# Designing a minibinder against a bacterial HTH asnC-type domain-containing protein

The target, an HTH asnC-type domain-containing protein: MMEKIDNLDRKILSIIMRNARIPSKDVALECGVSRAAIHQRIQRLIDMQVITGSGYTVNPKKLGYSTCTYVGVNLERGALYREVVPQMEKIPEIVECHFTTGPYTMLIKLYARDNEHLMDLLNNKIQNIEGVVGTETLISLDHSIHRVIPLHVD

The starting minibinder: MPHYKLIKKMTTPVSELLSNIEEFKERLKEMLDEFPEEIIEIVADLIIALVKLAARQRSRRDLQLIIPLTPKEVFKAIVKDGILTAELWERR

This is the structural model for those sequences.
């Protein structure tokens, strides 16, 4: 089954993806259904792993993390990706890690407090991971679009 | 690297760079004069951060920073034995 998500499910998701703390009565009112129907659909979406979690989102710059950087990482051999990822996970400043095609083995996204913190992350942490043979640093000059996936609600 | 061609190179002692950061910035502007000035300033600030890490860390490990400036042009900074080497490379 490729899709079991109907238009009501997409409407519910569009509301709660923006604010998971909205009272169920308000979701029900907006969707034109009962609270019980909202609860049943949300639980089913959780069971299906369509909803994987919830939490507040934050602005990294307001927390003092103003340096957004992508790093292209080359490994001695591509097969080392599976062994390198757990080491990348130990570095909390890394917020995305991708195994990619193209000129790098991996593309990671990180936030640093400043340029000195970035140099420390690169030279003392990322480049010290066994199997990493080189990095190339791509400085984010502007984060012009930041949003979640689209939900098409008819 | 077998697929890269060195275009330009500059070396300076870390101590000399830190004693006159503005002179270093002028040398970097001359080295990278074909690139937008805002990119040159970002590269300068990153090299200064790299050099400050080298001076504070007291580690003997080589430090490096590699920045692709365009699809073909790659900037590399290395701090080794108290010397900064800045290089501009062309990918083949």

All structures and outcomes here are computed predictions, unverified by experiment.

1. What does K52Y+R61N do? The binder's Lys52 rests against the target's Glu116, and its Arg61 hydrogen-bonds to the target's Asn124 and Asn123 backbone. The pair is predicted to be neutral, so the starting design stays. Tyr52 only grazes Glu116 and Asn61 finds no lasting partner, suggesting that neither original contact is essential.

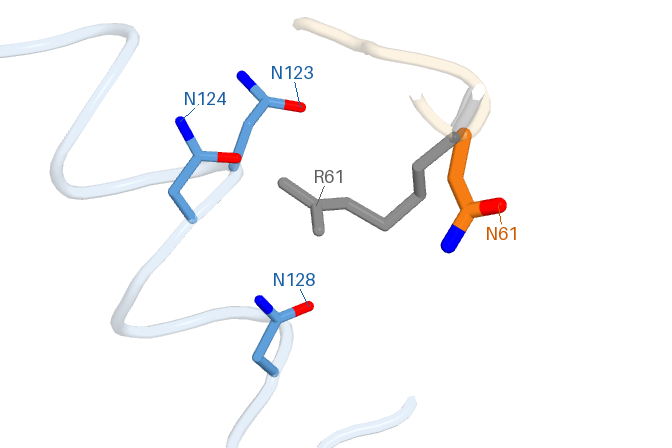
R61N near the target's Asn123, Asn124 and Asn128, with the old side chain gray, the new one orange and target residues blue. These views use one predicted model apiece and draw its polar contacts as dashes; the discussion ignores those that don't recur across predictions.

2. How does L46M+A49G+R61K fare? Leu46 touches the target's Asn115 and Ile139, Ala49 its Asn115 and Glu116, and Arg61 its Asn123 and Asn124. This is a predicted gain and becomes the best design so far. Met46 reaches the target's Met119, Thr137 and Ile139, while Lys61 bonds to Asn128 and the Asn123 backbone. Tiny Gly49 may let the helix settle closer, as the binder's Asp45 gains a backbone hydrogen bond to Asn115. No swap can be credited alone.

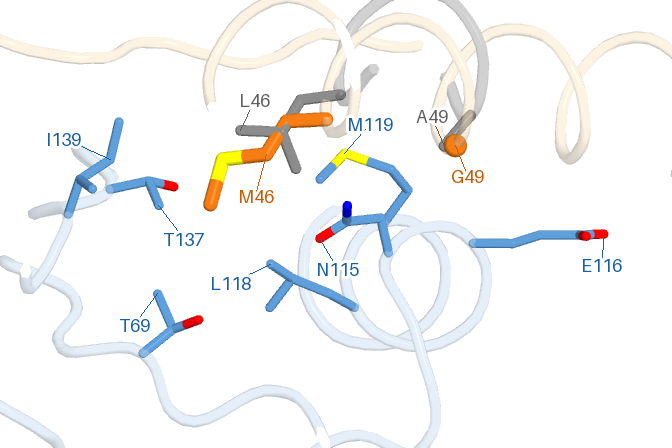
L46M+A49G amid the target's Asn115, Glu116, Met119, Thr137 and Ile139.

3. What about L53H+Q57N? Leu53 lies against the target's Met119 and Asp120, and Gln57 hydrogen-bonds to its Asn124. The variant is predicted to be harmful and is dropped. His53 keeps both neighbors, but the shorter Asn57 loses its bond. That loss, or a polar ring beside greasy Met119, could be responsible.

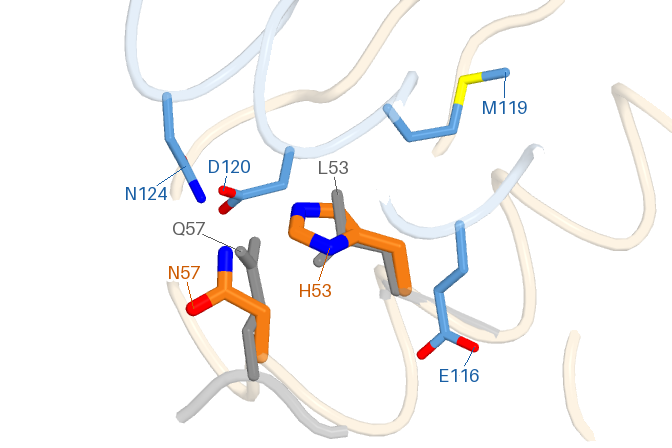
L53H+Q57N with the target's Glu116, Met119, Asp120 and Asn124.

4. Where does G49L+R56M+L65F lead? Gly49 skims the target's Asn115, Glu116 and Met119, Arg56 forms a salt bridge with Glu116, and Leu65 touches Met119 and Thr137. A large predicted loss rules it out. Leu49 presses on Asn115 and Glu116, Met56 loses the bridge, and Phe65 keeps only Met119. The binder's Asp45 backbone bond also disappears, as though added bulk pushes the helix away.

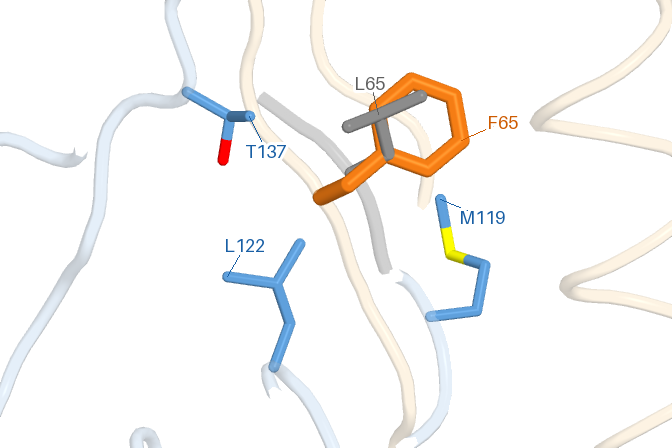
L65F beside the target's Met119, Leu122 and Thr137.

5. What comes of Y4W+L53Y+P68H? Tyr4 brushes the target's Glu136, Leu53 meets its Met119 and Asp120, and Pro68 sits on its Glu136 and Leu138. The combination is predicted to be strongly deleterious and is discarded. Trp4 makes no stable contact. Tyr53 adds a hydrogen bond to Asp120, and His68 bonds to the target's Tyr104, Glu136 and Thr137, but the binder's Ile39, Met46 and Gln57 each lose a contact. The new bonds may come at the expense of overall fit.

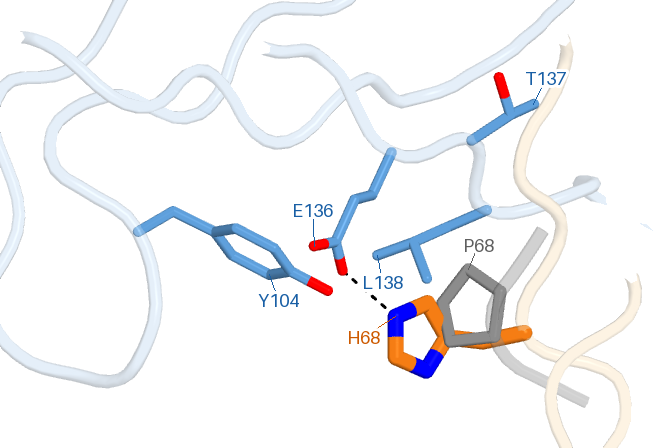
P68H among the target's Tyr104, Glu136, Thr137 and Leu138.

6. Does Q57M+L65V change things? Gln57 bonds to the target's Asn124, and Leu65 contacts its Met119 and Thr137. The swaps are predicted to be harmless, though not adopted. Val65 still touches Met119, so a smaller aliphatic residue seems sufficient. Met57 hardly reaches Asn124, but the binder's Lys61 picks up that bond, perhaps compensating.

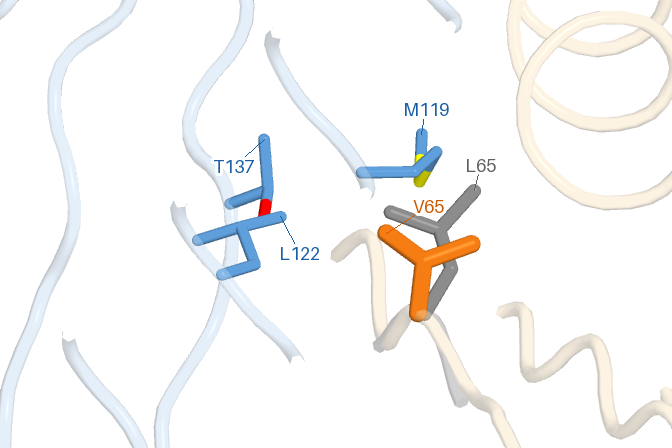
L65V beside the target's Met119, Leu122 and Thr137.

7. How does I42V+G49N+R56V turn out? Ile42 rests on the target's Ile139, Gly49 lies by its Asn115, and Arg56 pairs with its Glu116. The predicted loss is large, and none is kept. Val42 retains Ile139, Val56 loses its partner, and Asn49 leans on Asn115 and Glu116. The binder's Asp45 still bonds to Asn115, but no longer through backbone, again suggesting crowding at 49.

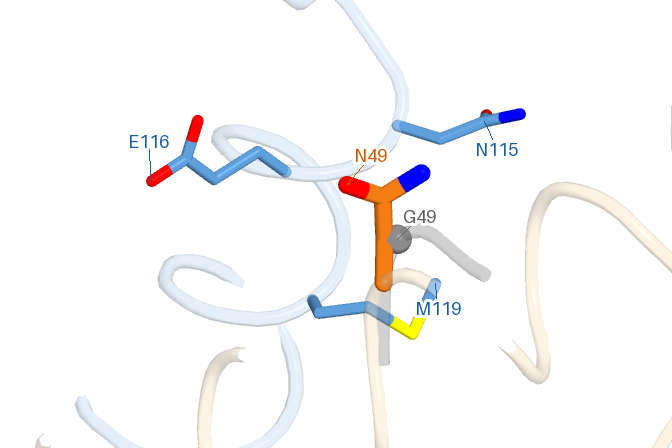
G49N facing the target's Asn115, Glu116 and Met119.

8. What happens with D45N+L53R+R56H? Asp45 has its backbone bond to the target's Asn115, Leu53 covers Met119 and Asp120, and Arg56 bridges to Glu116. This variant is predicted to be very harmful and is set aside. It has no reliable docked arrangement, so contacts cannot explain the result.

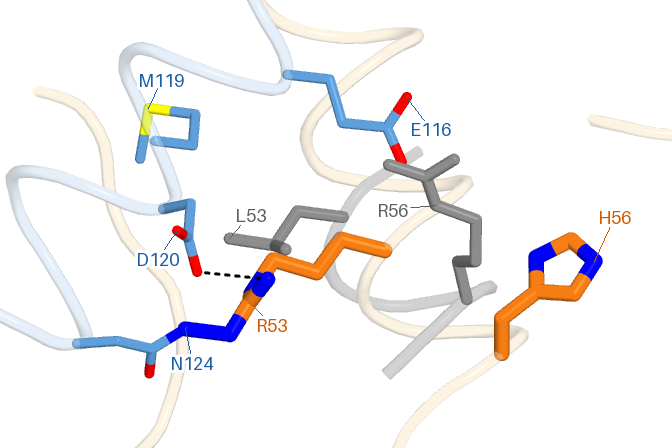
L53R+R56H with the target's Glu116, Met119, Asp120 and Asn124.

9. And V43W+M46D? Val43 only grazes the target's Ile139, while Met46 spans its Met119, Thr137 and Ile139. A severe predicted loss eliminates the pair. The complex cannot be placed with confidence. Burying a charged aspartate against a largely nonpolar patch is probably costly, though the bulky tryptophan may contribute.

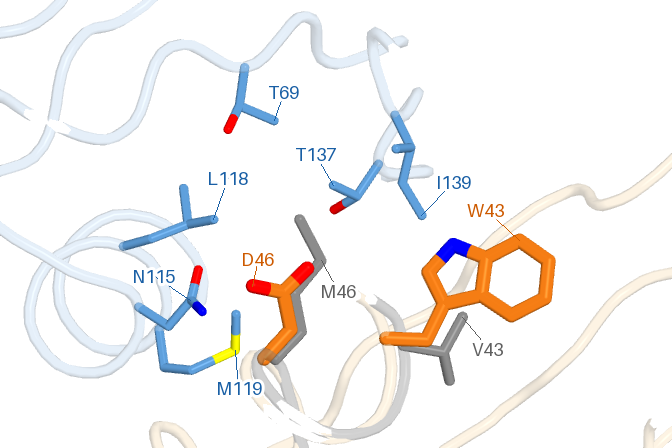
V43W+M46D laid onto the earlier design's pose, near the target's Met119, Thr137 and Ile139.

10. What is the effect of I42M+L53F? Ile42 contacts the target's Ile139, and Leu53 its Met119 and Asp120. The swaps are predicted to be highly deleterious and are not retained. Both keep their partners, and Met42 adds the target's Leu141. However, the binder's Ile39, Met46 and Gln57 lose the same contacts as in the L53Y variant, hinting that a large ring at 53 shifts the helix.

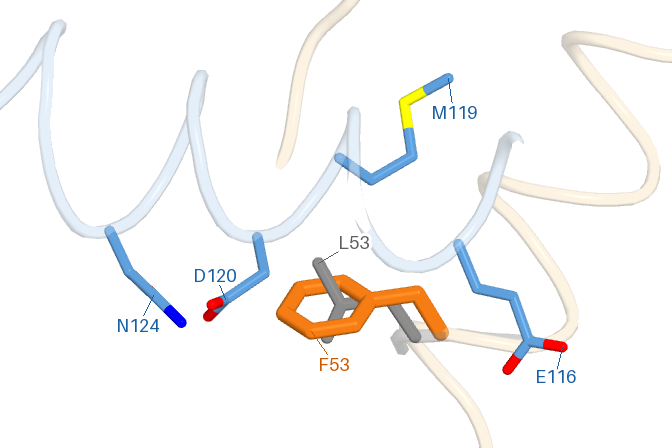
L53F with the target's Glu116, Met119, Asp120 and Asn124.

11. How does K61S+L65Y compare? Lys61 bonds to the target's Asn128 and Asn123 backbone, and Leu65 touches its Met119 and Thr137. The result is a large predicted loss, leaving the best design so far in place. Ser61 has no steady partner, and Tyr65 keeps only Met119. Since the R61N variant tolerated losing the bonds at 61, the ring at 65 is the likelier cause.

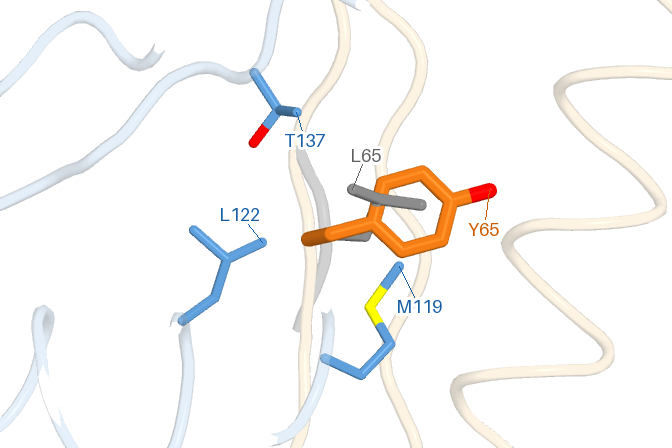
L65Y beside the target's Met119, Leu122 and Thr137.

12. What does E38R+P68R bring? Glu38 scarcely reaches the target's Leu141, and Pro68 rests on its Glu136 and Leu138. The pair is predicted to be beneficial and becomes the best design so far. Arg38 lies along Leu141 and hydrogen-bonds to its backbone. Arg68 keeps proline's contacts and forms a salt bridge with Glu136, replacing one from the binder's Arg91. It also makes a backbone bond with the target's Thr137, plausibly because it has the amide hydrogen that proline lacks. Either swap could drive the gain.

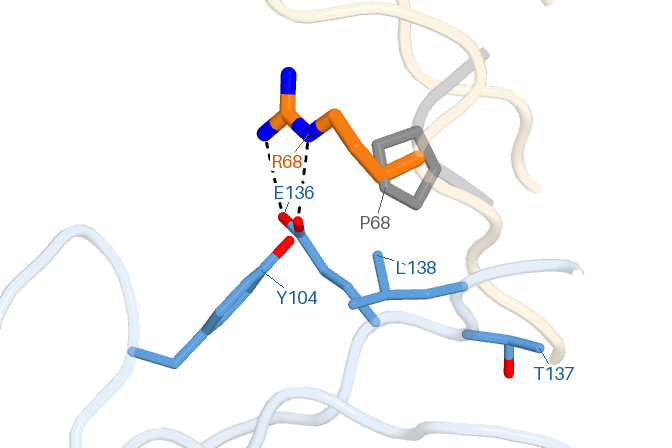
P68R among the target's Tyr104, Glu136, Thr137 and Leu138.

13. What follows from L53F+Q64R+R68Q? Leu53 touches the target's Met119 and Asp120, Gln64 has a backbone bond to its Asn123, and Arg68 engages its Glu136, Thr137 and Leu138. The variant is predicted to be strongly harmful and is rejected. Arg64 preserves the backbone bond, Gln68 trades Glu136 for the target's Tyr104, and Phe53 adds Glu116. The binder's Met46 loses Met119 and Thr137. Both the ring and the missing salt bridge are suspects.

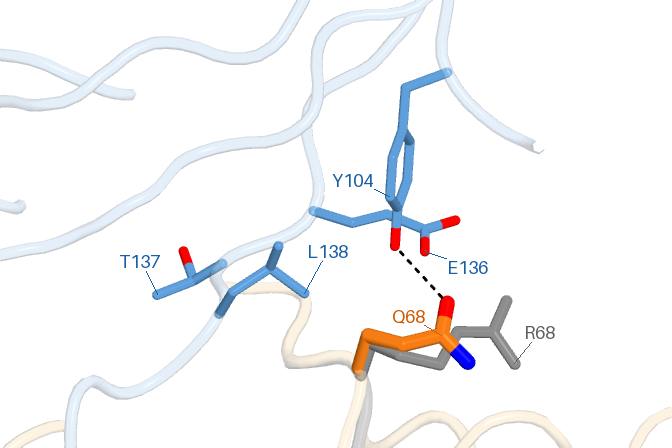
R68Q among the target's Tyr104, Glu136, Thr137 and Leu138.

14. How about L50F+R56F? Leu50 sits against the target's Met119, and Arg56 pairs with its Glu116. This is a heavy predicted loss, so neither stays. Phe56 only brushes Glu116. Phe50 still touches Met119 while the binder's Met46 no longer does, so the ring may crowd out its neighbor.

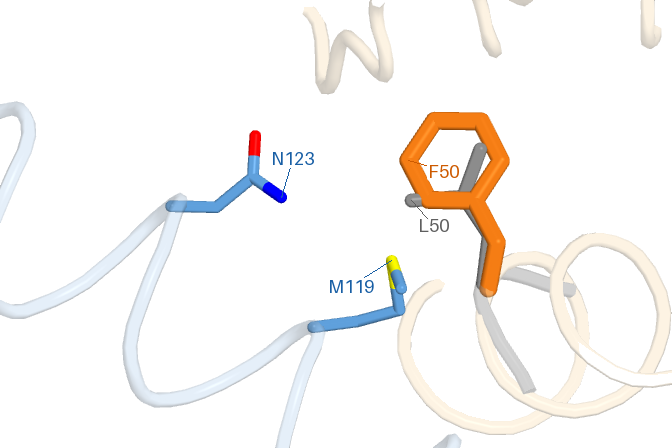
L50F near the target's Met119 and Asn123.

15. What does R56I+L63I do? Arg56 bridges to the target's Glu116, and Leu63 leans on its Asn123. The outcome is predicted to be neutral, and the best design so far stands. Ile63 holds the same contact, while Ile56 hardly meets Glu116. The bridge thus looks dispensable, which points toward the accompanying swaps in earlier variants that lost it.

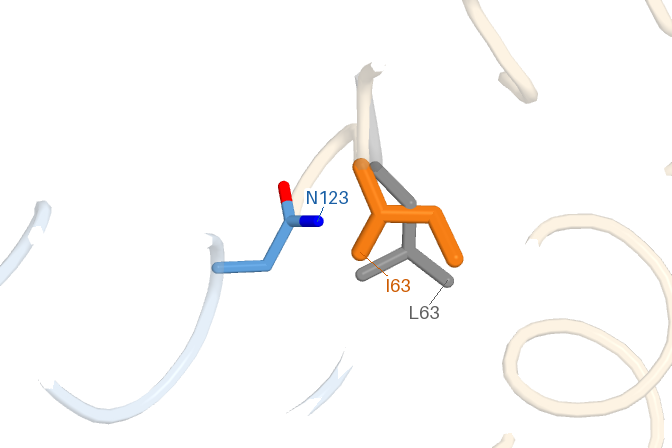
L63I next to the target's Asn123.

16. Where does L65K+R68H land? Leu65 now touches only the target's Met119, and Arg68 engages its Glu136, Thr137 and Leu138. The pair is predicted to be severely deleterious and is dropped. With no trustworthy model of the complex, the cause is uncertain, but a charge against Met119 and a weaker partner for Glu136 are plausible.

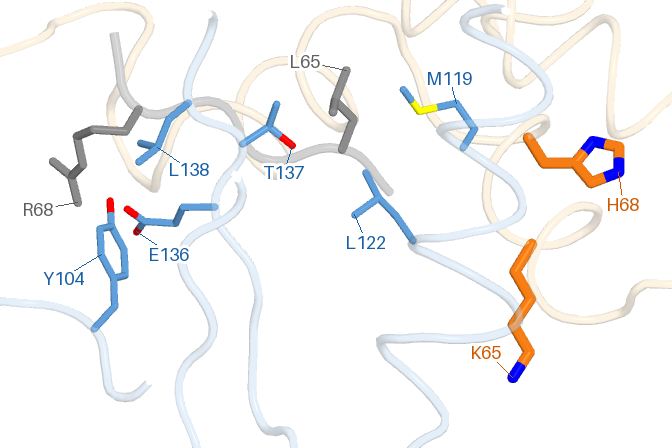
L65K+R68H laid onto the earlier design's pose, near the target's Met119, Glu136, Thr137 and Leu138.

17. What results from G49R+I66Y? Gly49 skims the target's Asn115 and Glu116, while Ile66 touches its Glu136 and pairs backbones with its Thr137. The predicted effect is harmful, and the variant is not kept. Tyr66 preserves those contacts. Arg49 lies against Asn115 and Glu116, and the binder's Asp45 loses its backbone bond, as with leucine and asparagine at 49. Crowding there is the likely explanation.

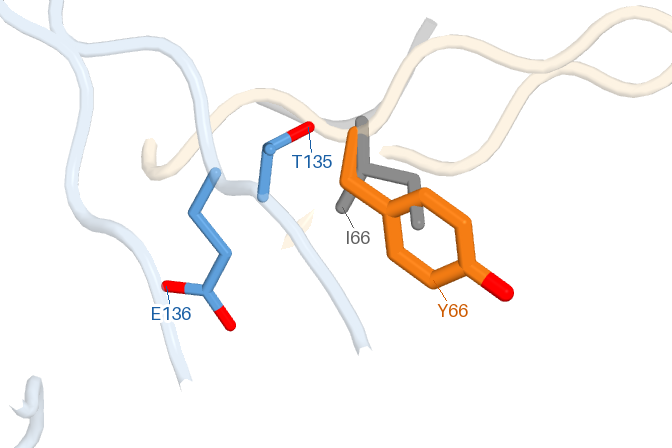
I66Y by the target's Thr135 and Glu136.

18. How does R38K+R56N+I66V fare? Arg38 holds the target's Leu141, Arg56 its Glu116, and Ile66 its Glu136 and Thr137. These swaps are predicted to be harmless but bring no gain, so they are not carried forward. Lys38 and Val66 reproduce the old contacts, and Asn56 hydrogen-bonds to Glu116, which probably explains the tolerance.

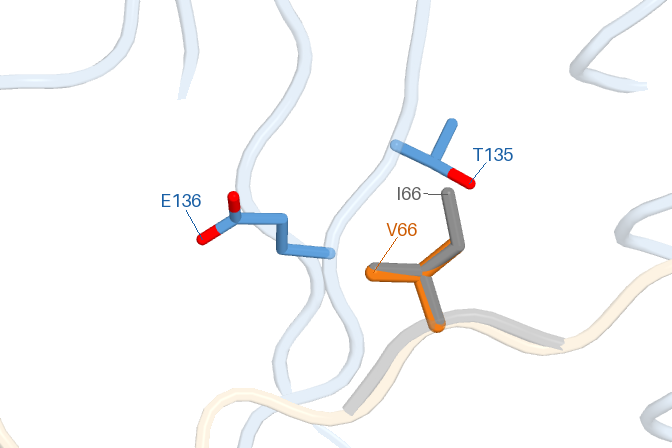
I66V by the target's Thr135 and Glu136.

The best design overall is variant 12, which carries E38R+L46M+A49G+R61K+P68R and is predicted to improve on the start: MPHYKLIKKMTTPVSELLSNIEEFKERLKEMLDEFPERIIEIVADMIIGLVKLAARQRSRKDLQLIIRLTPKEVFKAIVKDGILTAELWERR

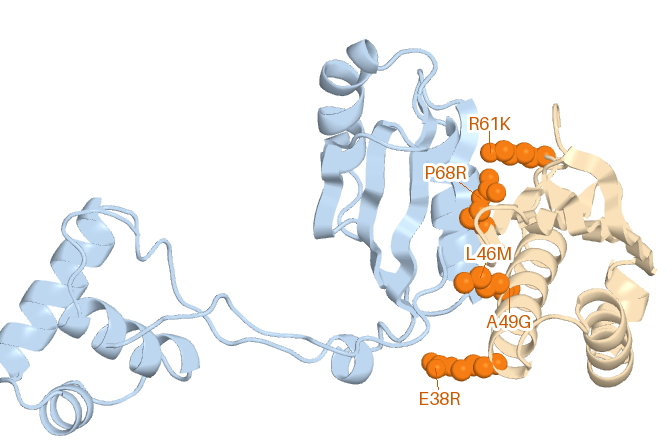
The final complex, with the target pale blue, the binder pale orange and side chains that differ from the start as orange spheres.

What does this target want? The predictions favor nonpolar, nonaromatic side chains over its Met119 and Ile139: isoleucine at binder position 42, methionine at 46, leucine at 50 and 53, and leucine or valine at 65. They favor glycine at 49, where the helix passes close to the target's Asn115.

Along the binder's strand, the predictions favor backbone pairing from 66 and 68 to the target's Thr137, with arginine at 68 facing Glu136. A long, positive side chain at 38 suits the target's Leu141 backbone, and lysine at 61 reaches its Asn123, Asn124 and Asn128. Positions 52, 56 and 57 appear more forgiving.

The predictions disfavor larger residues at 49, rings at 50, 53 or 65, and charges at 46, 53 or 65. Because every variant combines swaps, the patterns that recur, at 49, 53 and 65, are the best supported.